Side-chain swaps in a minibinder for a bacterial tautomerase family protein

The starting design was a helical minibinder of 63 residues, set against a mostly helical face of a bacterial tautomerase family protein.

Target sequence: MPTAAIEIRRKYSREEETALIDAVQAAMIAALKVPHCTTMIRLFVHEPHRFVGPPDKGDQYTLVSIDCFIGRSVETKRALYQAIVQNLGLCGVPADHIKVVMREAPRENWAIRGGIPASDVALEYDVNI

Starting binder: ISDFDIKKLDKKDFKISKKVVKFLKSVSKGDADKILKFYLKNSKNLSKSERIALFMMILMSMN

This is the structural model for those sequences.
């Protein structure tokens, strides 16, 4: 059930947008050890005046917000952040222009399968890694 | 890239074509640049699963 939102303030081509999405999705699958069918990535392109980054950062400033279940270790989170930065770097985003924010919540705070709490559904992966 | 590493993709439900498998087998471990060039050249003709798999292999080859 891990999800991510990528927020950017620069116009990219359709192919470049696809690469940003693929880069983040692969990083999440690799580090969180989840089936790729369980991840969802959203891309938001802002007009620059609607996304104000730090004064010393340029138009490539990128925010990645992750929502996931509680239970991952700090070591797993480090691996995730590094994988995101590494993959976005290949897409041309400077490492110092990437902020990653993780938000964790209990399984009962997700509703799936038409309104069933995720705590009522068996997972196909281990969260406590 | 080894059959073991490619089989890891299978267990994560990545469905990749024989063409992509053949390409990955021809690439040395640690050659992320070759994988990226293949991705960029072919991205419009690759499935979602194949695009993600290529980035997965880049991560594995850099570590």
């Amino acid at each position: 059930m891990p999800t991510a939102a990528i927020e950017i303030r620069r116009k990219y081509s359709r192919e470049e947008e696809t690469a940003l999405i693929d880069a983040v999705q692969a990083a999440m699958i690799a580090a969180l050890k989840v089936p790729h069918c369980t991840t969802m990535i959203r891309l938001f392109v802002h007009e620059p005046h609607r996304f104000v980054g730090p004064p010393d950062k340029g138009d490539q400033y990128t925010l990645v917000s992750i929502d996931c279940f509680i239970g991952r270790s700090v070591e797993t989170k480090r691996a995730l952040y590094q994988a995101i930065v590494q993959n976005l770097g290949l897409c041309g985003v400077p490492a110092d222009h990437i902020k990653v924010v993780m938000r964790e919540a209990p399984r009962e705070n997700w509703a799936i399968r038409g309104g069933i709490p995720a705590s009522d559904v068996a997972l196909e992966y281990d969260v406590n890694i | 890239i080894s059959d073991f590493d490619i089989k890891k993709l299978d267990k994560k439900d990545f469905k990749i074509s024989k063409k992509v498998v053949k390409f990955l087998k021809s690439v040395s471990k640690g050659d992320a640049d070759k994988i990226l060039k293949f991705y960029l050249k072919n991205s419009k003709n690759l499935s979602k699963s194949e695009r993600i798999a290529l980035f997965m292999m880049i991560l594995m080859s850099m570590n």

All structures here, and all verdicts on binding, were computed rather than measured.

The binder's fourth helix supplied most of the interface. Its Ile52, Phe55, Met56, Ile58 and Leu59 covered a largely nonpolar surface that included target Ala23, Ala26, Ile29, Ala83 and Leu90. Beside this patch, target Asp22 formed salt bridges with binder Lys48 and Arg51 and a hydrogen bond with Tyr39 of the binder's third helix. A binder loop carrying Asp13 and Phe14 met target His36. Each mutant was made from, and compared with, the best design so far, called the template.

1. The predicted affinity of the M62L mutant came out about even with that of the template, which was retained. Met62, late in the fourth helix, had rested against target Gln86, whereas the shorter, branched leucine only grazed target Gln86 and Leu90. The methionine contact apparently contributed little.

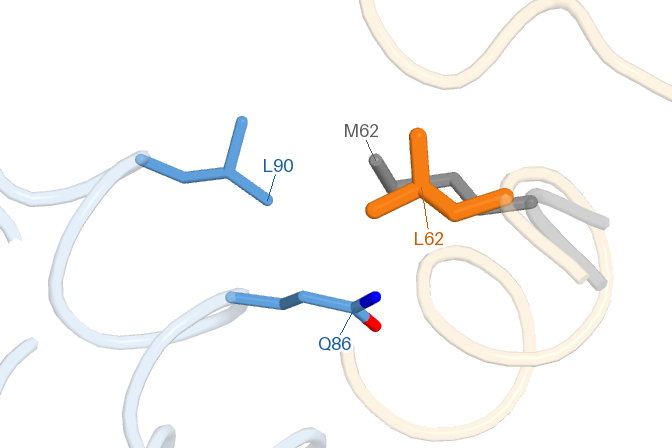
M62L beside target Gln86 and Leu90, with the old side chain in gray, the new one in orange and target residues in blue. Throughout, dashed lines are the polar contacts of just the one model drawn; some don't hold up in repeat predictions, and the text doesn't count them.

2. For K12Y/S49E, the computed strength of binding grew, and this mutant became the template. In the first helix, Lys12 had scarcely reached the target, but tyrosine lay against target Ile29 and Lys33, whose aliphatic portions suit an aromatic ring. In the fourth helix, Ser49 had hydrogen-bonded to target His36, and glutamate packed against it instead. Neither swap was tested alone, so the credit could not be divided.

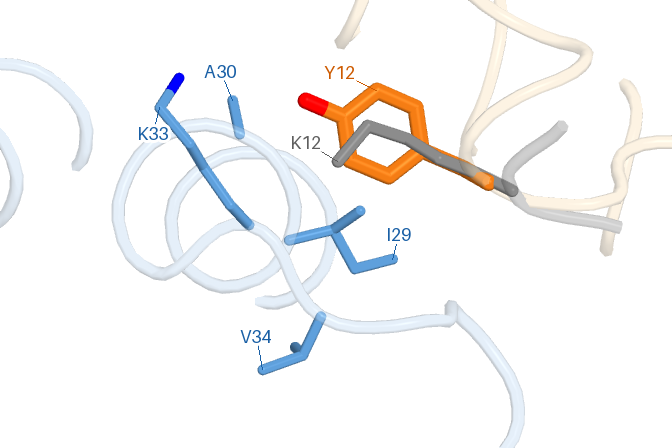
K12Y beside target Ile29, Ala30, Lys33 and Val34.

3. Benchmarked against the template, M62K ranked about equally for predicted binding and was not kept. Lysine leaned on target Gln86 as methionine had. This position seemed to accept either a nonpolar or a charged side chain, as positions at an interface rim often do.

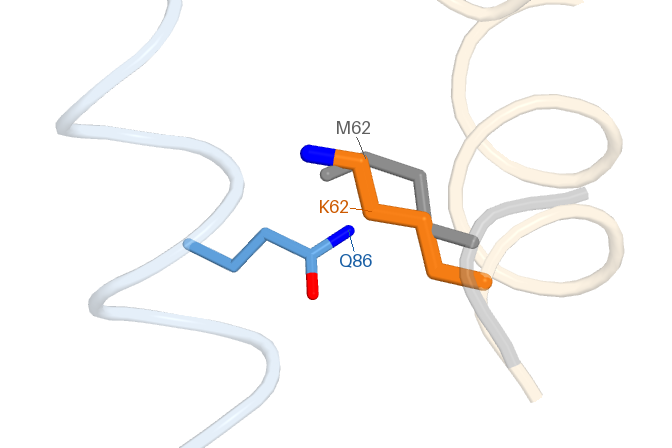
M62K beside target Gln86.

4. As far as modelled binding went, R51T was severely detrimental and was discarded. Arg51, in the fourth helix, had lain against target Thr18 and Asp22 and formed a salt bridge with the latter. Threonine has neither the reach nor the charge for this, a likely cause of the loss, although the mutant could not be placed reliably on the target.

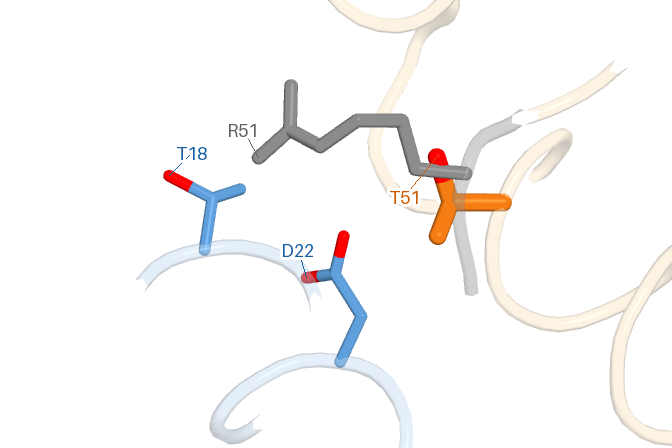
R51T beside target Thr18 and Asp22.

5. The expected affinity of I52R came out far behind that of the template, which stood. Ile52, in the fourth helix, had sat against target Gln25 and Ala26. No trustworthy arrangement emerged for the mutant, but a long, charged side chain probably could not be accommodated where a compact nonpolar one had fitted.

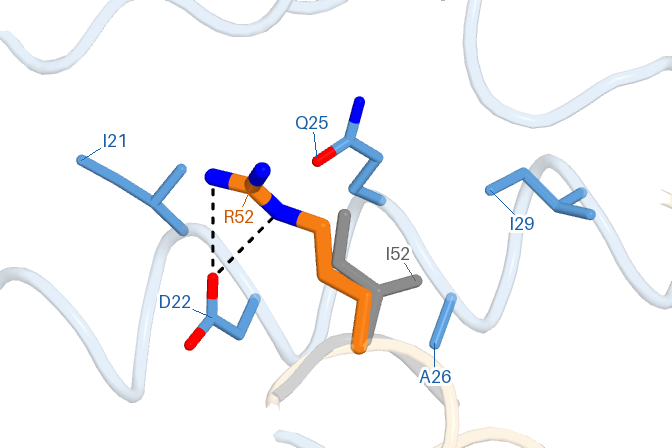
I52R beside target Asp22, Gln25, Ala26 and Ile29.

6. For F55D, the predicted strength of binding shrank sharply, and the swap was dropped. From the middle of the fourth helix, Phe55 had spanned two target helices, touching Asp22 and Ala23 on one and Asn87 and Cys91 on the other. The mutant's position was uncertain. Aspartate presumably both removed this bridge and brought a negative charge near target Asp22.

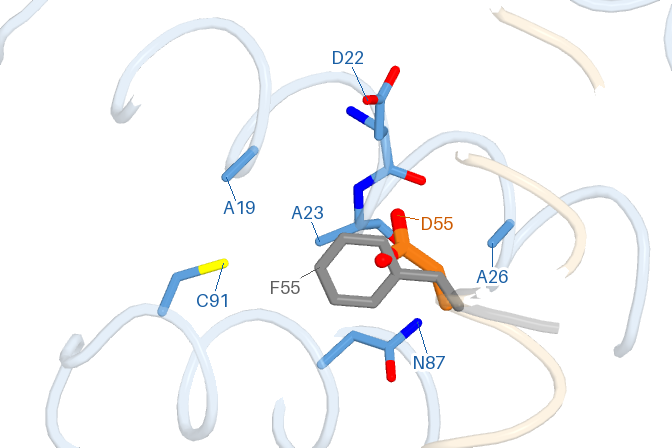
F55D, laid onto the template's pose, beside target Asp22, Ala23, Asn87 and Cys91.

7. Set against the template, Y39I ranked about equally for computed binding and was not adopted. Tyr39 had contacted target Ala19 and hydrogen-bonded to target Asp22, while isoleucine made no lasting contact. Binder Lys44 also lost its salt bridge to target Glu15. New packing of binder Ala32, Leu36 and Ile52 against target Leu90, Cys91 and Asp22, respectively, may have compensated.

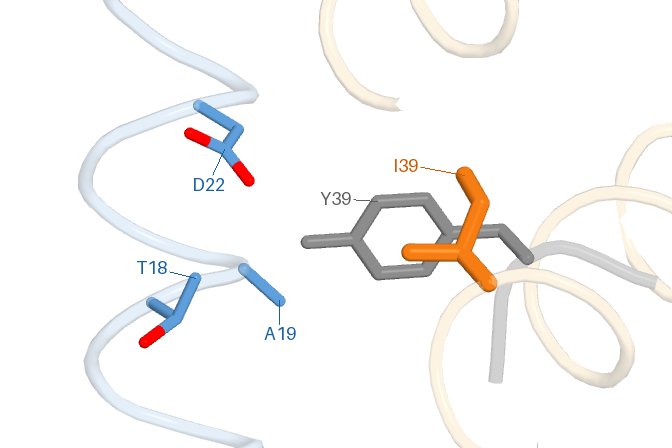
Y39I beside target Thr18, Ala19 and Asp22.

8. For predicted binding, R51N/L59Q was detrimental, and the template was unchanged. Asn51 only brushed target Asp22, with no salt bridge. Farther along the fourth helix, Leu59 had nestled among target Ala27, Ala83, Gln86 and Asn87, where the polar glutamine made only glancing contacts. Either loss, or both, could have been responsible.

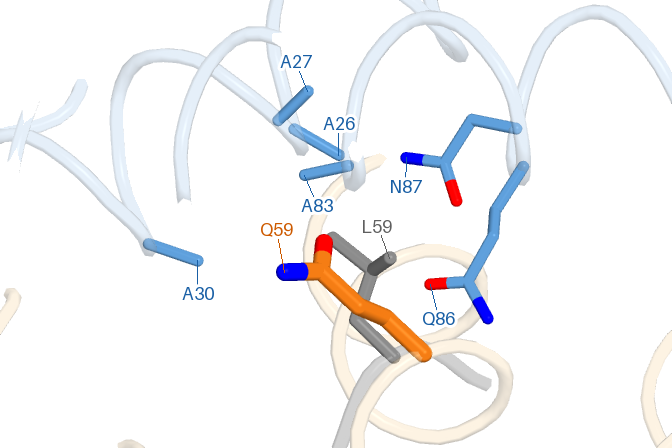
L59Q beside target Ala27, Ala83, Gln86 and Asn87.

9. The modelled affinity of S43Q came out ahead, making this mutant the template. Ser43, in the third helix, had hardly touched target Glu15. Glutamine hydrogen-bonded to that residue's backbone and packed against both it and target Thr18. The extra length apparently carried a polar group across a gap that serine could not span.

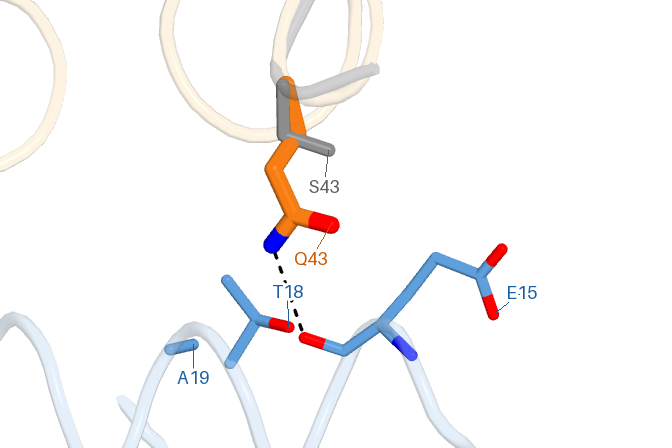
S43Q beside target Glu15, Thr18 and Ala19.

10. With F55S, the expected strength of binding shrank, so phenylalanine stayed. In place of the ring's broad contact, serine merely skimmed target Asp22, Ala26 and Asn87, and binder Ile58 lost its hold on target Leu90. Since serine is uncharged, the result suggested that losing the ring was costly in itself.

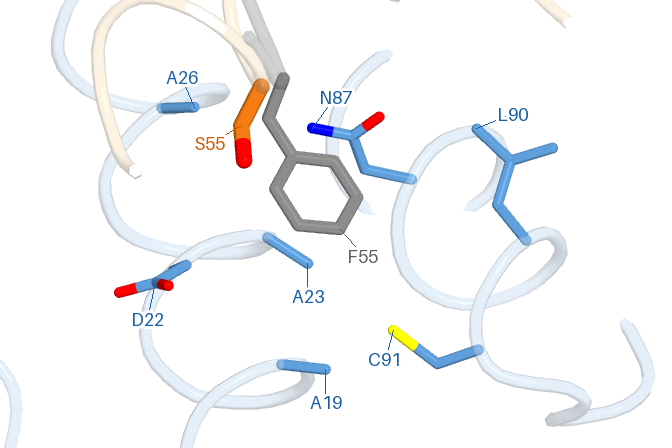
F55S beside target Asp22, Ala26, Asn87 and Leu90.

11. Benchmarked against the template, I58M ranked higher for predicted binding and replaced it. Both side chains reached from the fourth helix to target Leu90, so the differences in contact lay elsewhere. Binder Phe55 added target Ala19 and Leu90 to its partners, and binder Asn63 hydrogen-bonded to target Gln86. Meanwhile, binder Tyr12, Asp13 and Phe14 lost contacts with target Lys33, His36 and Ile29, respectively. The flexible methionine may have let its helix settle more snugly, outweighing those losses.

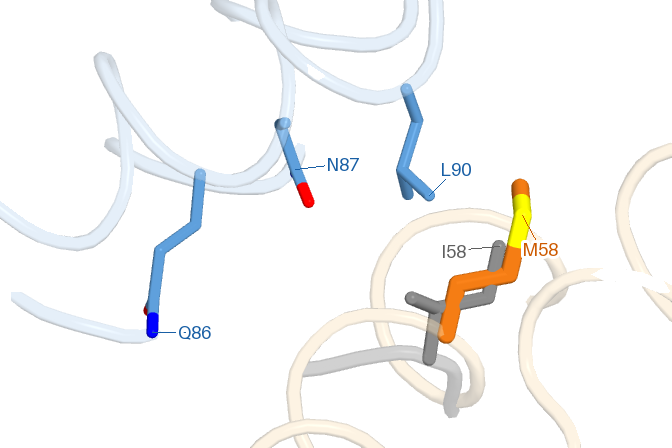
I58M beside target Gln86, Asn87 and Leu90.

12. As far as computed binding went, F55N/M62Q was detrimental and was set aside. Asn55 retained only the ring's contact with target Asp22, while Gln62 kept methionine's contact with target Leu90 but not with target Gln86. The earlier single swaps pointed to position 55 as the likelier cause, though this pair did not isolate it.

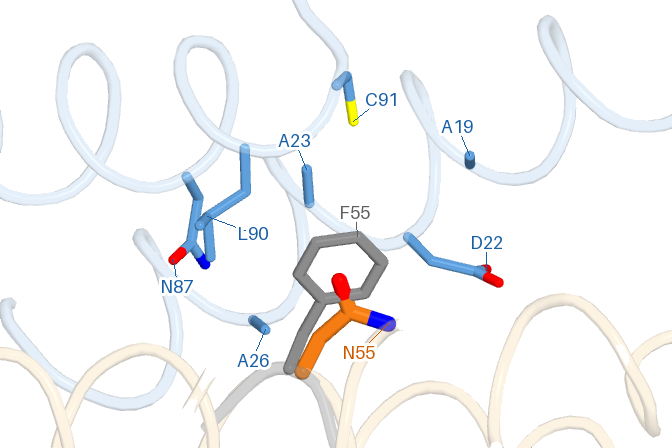
F55N beside target Ala19, Asp22, Asn87 and Leu90.

13. The predicted affinity of L59S came out behind that of the template, and leucine was kept. It had packed against target Ala83, Gln86 and Asn87, whereas serine hydrogen-bonded to target Gln86 through both backbone and side chain. Among other shifts, binder Lys44 lost its salt bridge and binder Asn63 its hydrogen bond. The new polar contacts seemed a poor exchange for nonpolar bulk.

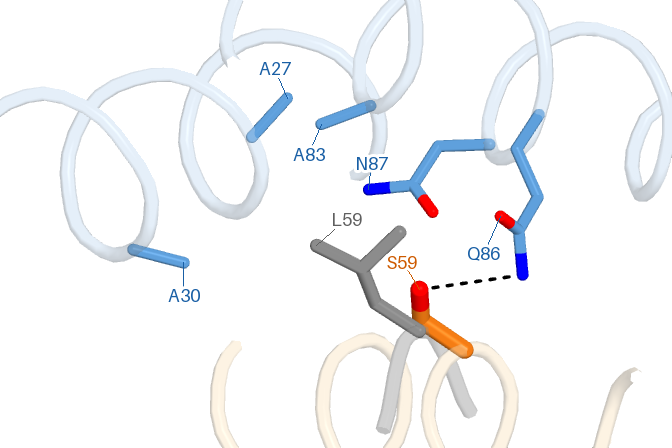
L59S beside target Ala83, Gln86 and Asn87.

14. For F14I, the modelled strength of binding grew, and the swap joined the template. Like phenylalanine, isoleucine in this loop rested on target His36. Binder Tyr12, however, regained target Lys33 and formed a backbone-to-backbone hydrogen bond with target His36, while binder Asp13 recovered its backbone hydrogen bond to that histidine. The smaller side chain perhaps let the loop lie closer.

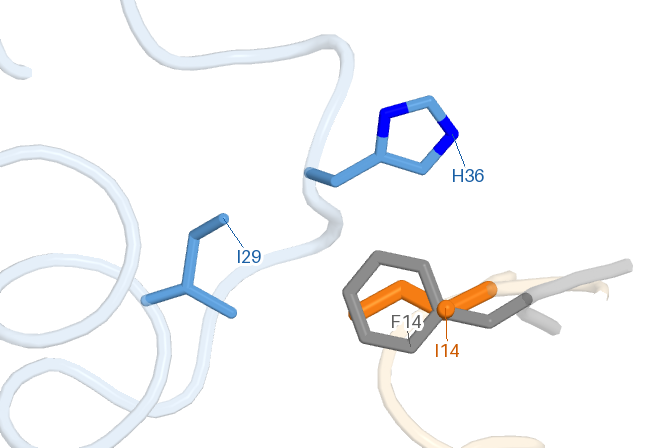
F14I beside target Ile29 and His36.

15. Compared with the template, K48A ranked about equally for expected binding and was not carried forward. Alanine gave up lysine's salt bridge to target Asp22 and hydrogen bond to target Gln25, and gained no stable contact. The contacts alone did not explain this tolerance, though binder Arg51 may have been a sufficient partner for the aspartate.

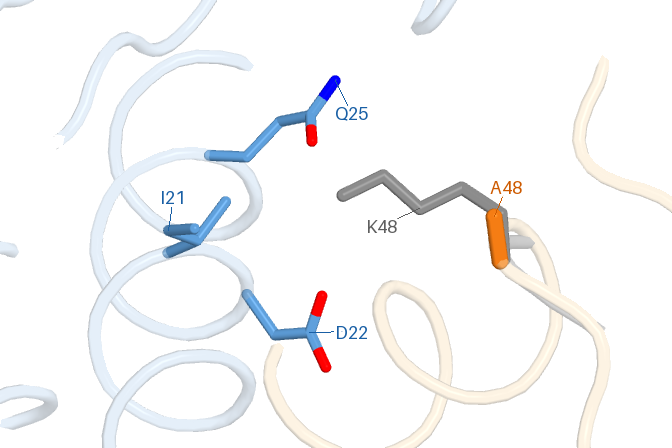
K48A beside target Ile21, Asp22 and Gln25.

16. For predicted binding, F55L was detrimental, and the template stood. Leucine held on to target Asp22 but lost the ring's other partners, including target Asn87, Leu90 and Cys91. Binder Met62 and Asn63 also lost contacts with target Leu90 and Gln86, respectively. Nonpolar character alone thus appeared insufficient without the ring's size and shape.

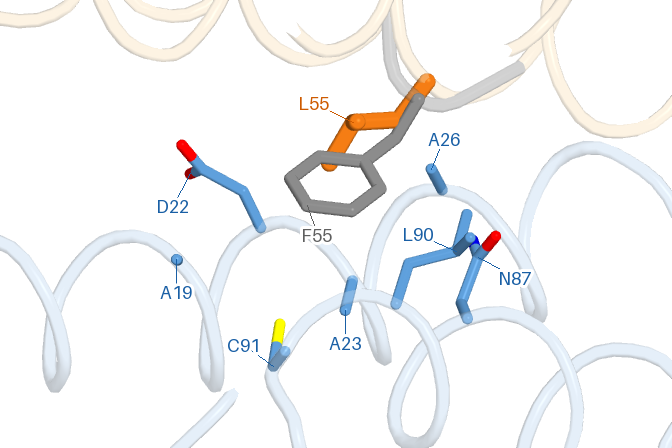
F55L beside target Asp22, Asn87, Leu90 and Cys91.

The best design overall was mutant 14, which carried K12Y/F14I/S43Q/S49E/I58M. It ranked far above the start for predicted binding, and its interface was modelled with confidence.

Final binder: ISDFDIKKLDKYDIKISKKVVKFLKSVSKGDADKILKFYLKNQKNLSKEERIALFMMMLMSMN

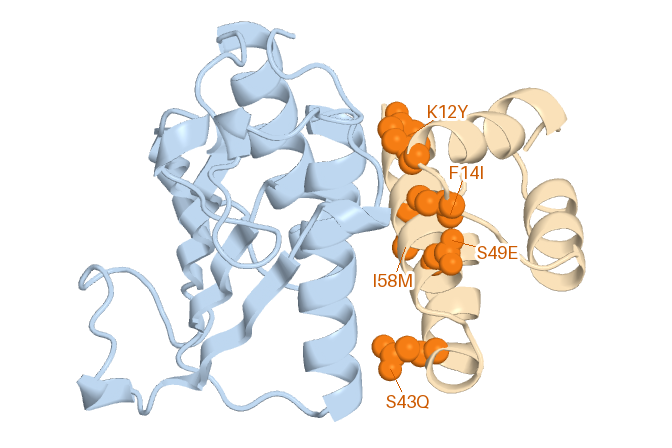
The final complex, with the target in pale blue, the binder in pale orange and side chains that differ from the start as orange spheres.

The predictions favor a binder whose fourth helix carries the interface: a long, positive side chain at 51 for target Asp22, a compact nonpolar one at 52 against target Gln25 and Ala26, an aromatic ring at 55 spanning both target helices, and leucine at 59 near target Ala83. Around this core they favor methionine at 58 on target Leu90, glutamine at 43 reaching target Glu15, and isoleucine at 14 beside target His36, along with tyrosine at 12 and glutamate at 49, judged only as a pair. Binder positions 39, 48 and 62 appear more forgiving. The predictions argue against shortening and neutralizing residue 51, placing charge at 52 or 55, replacing the ring at 55 with something smaller, or trading the packing at 59 for hydrogen bonds.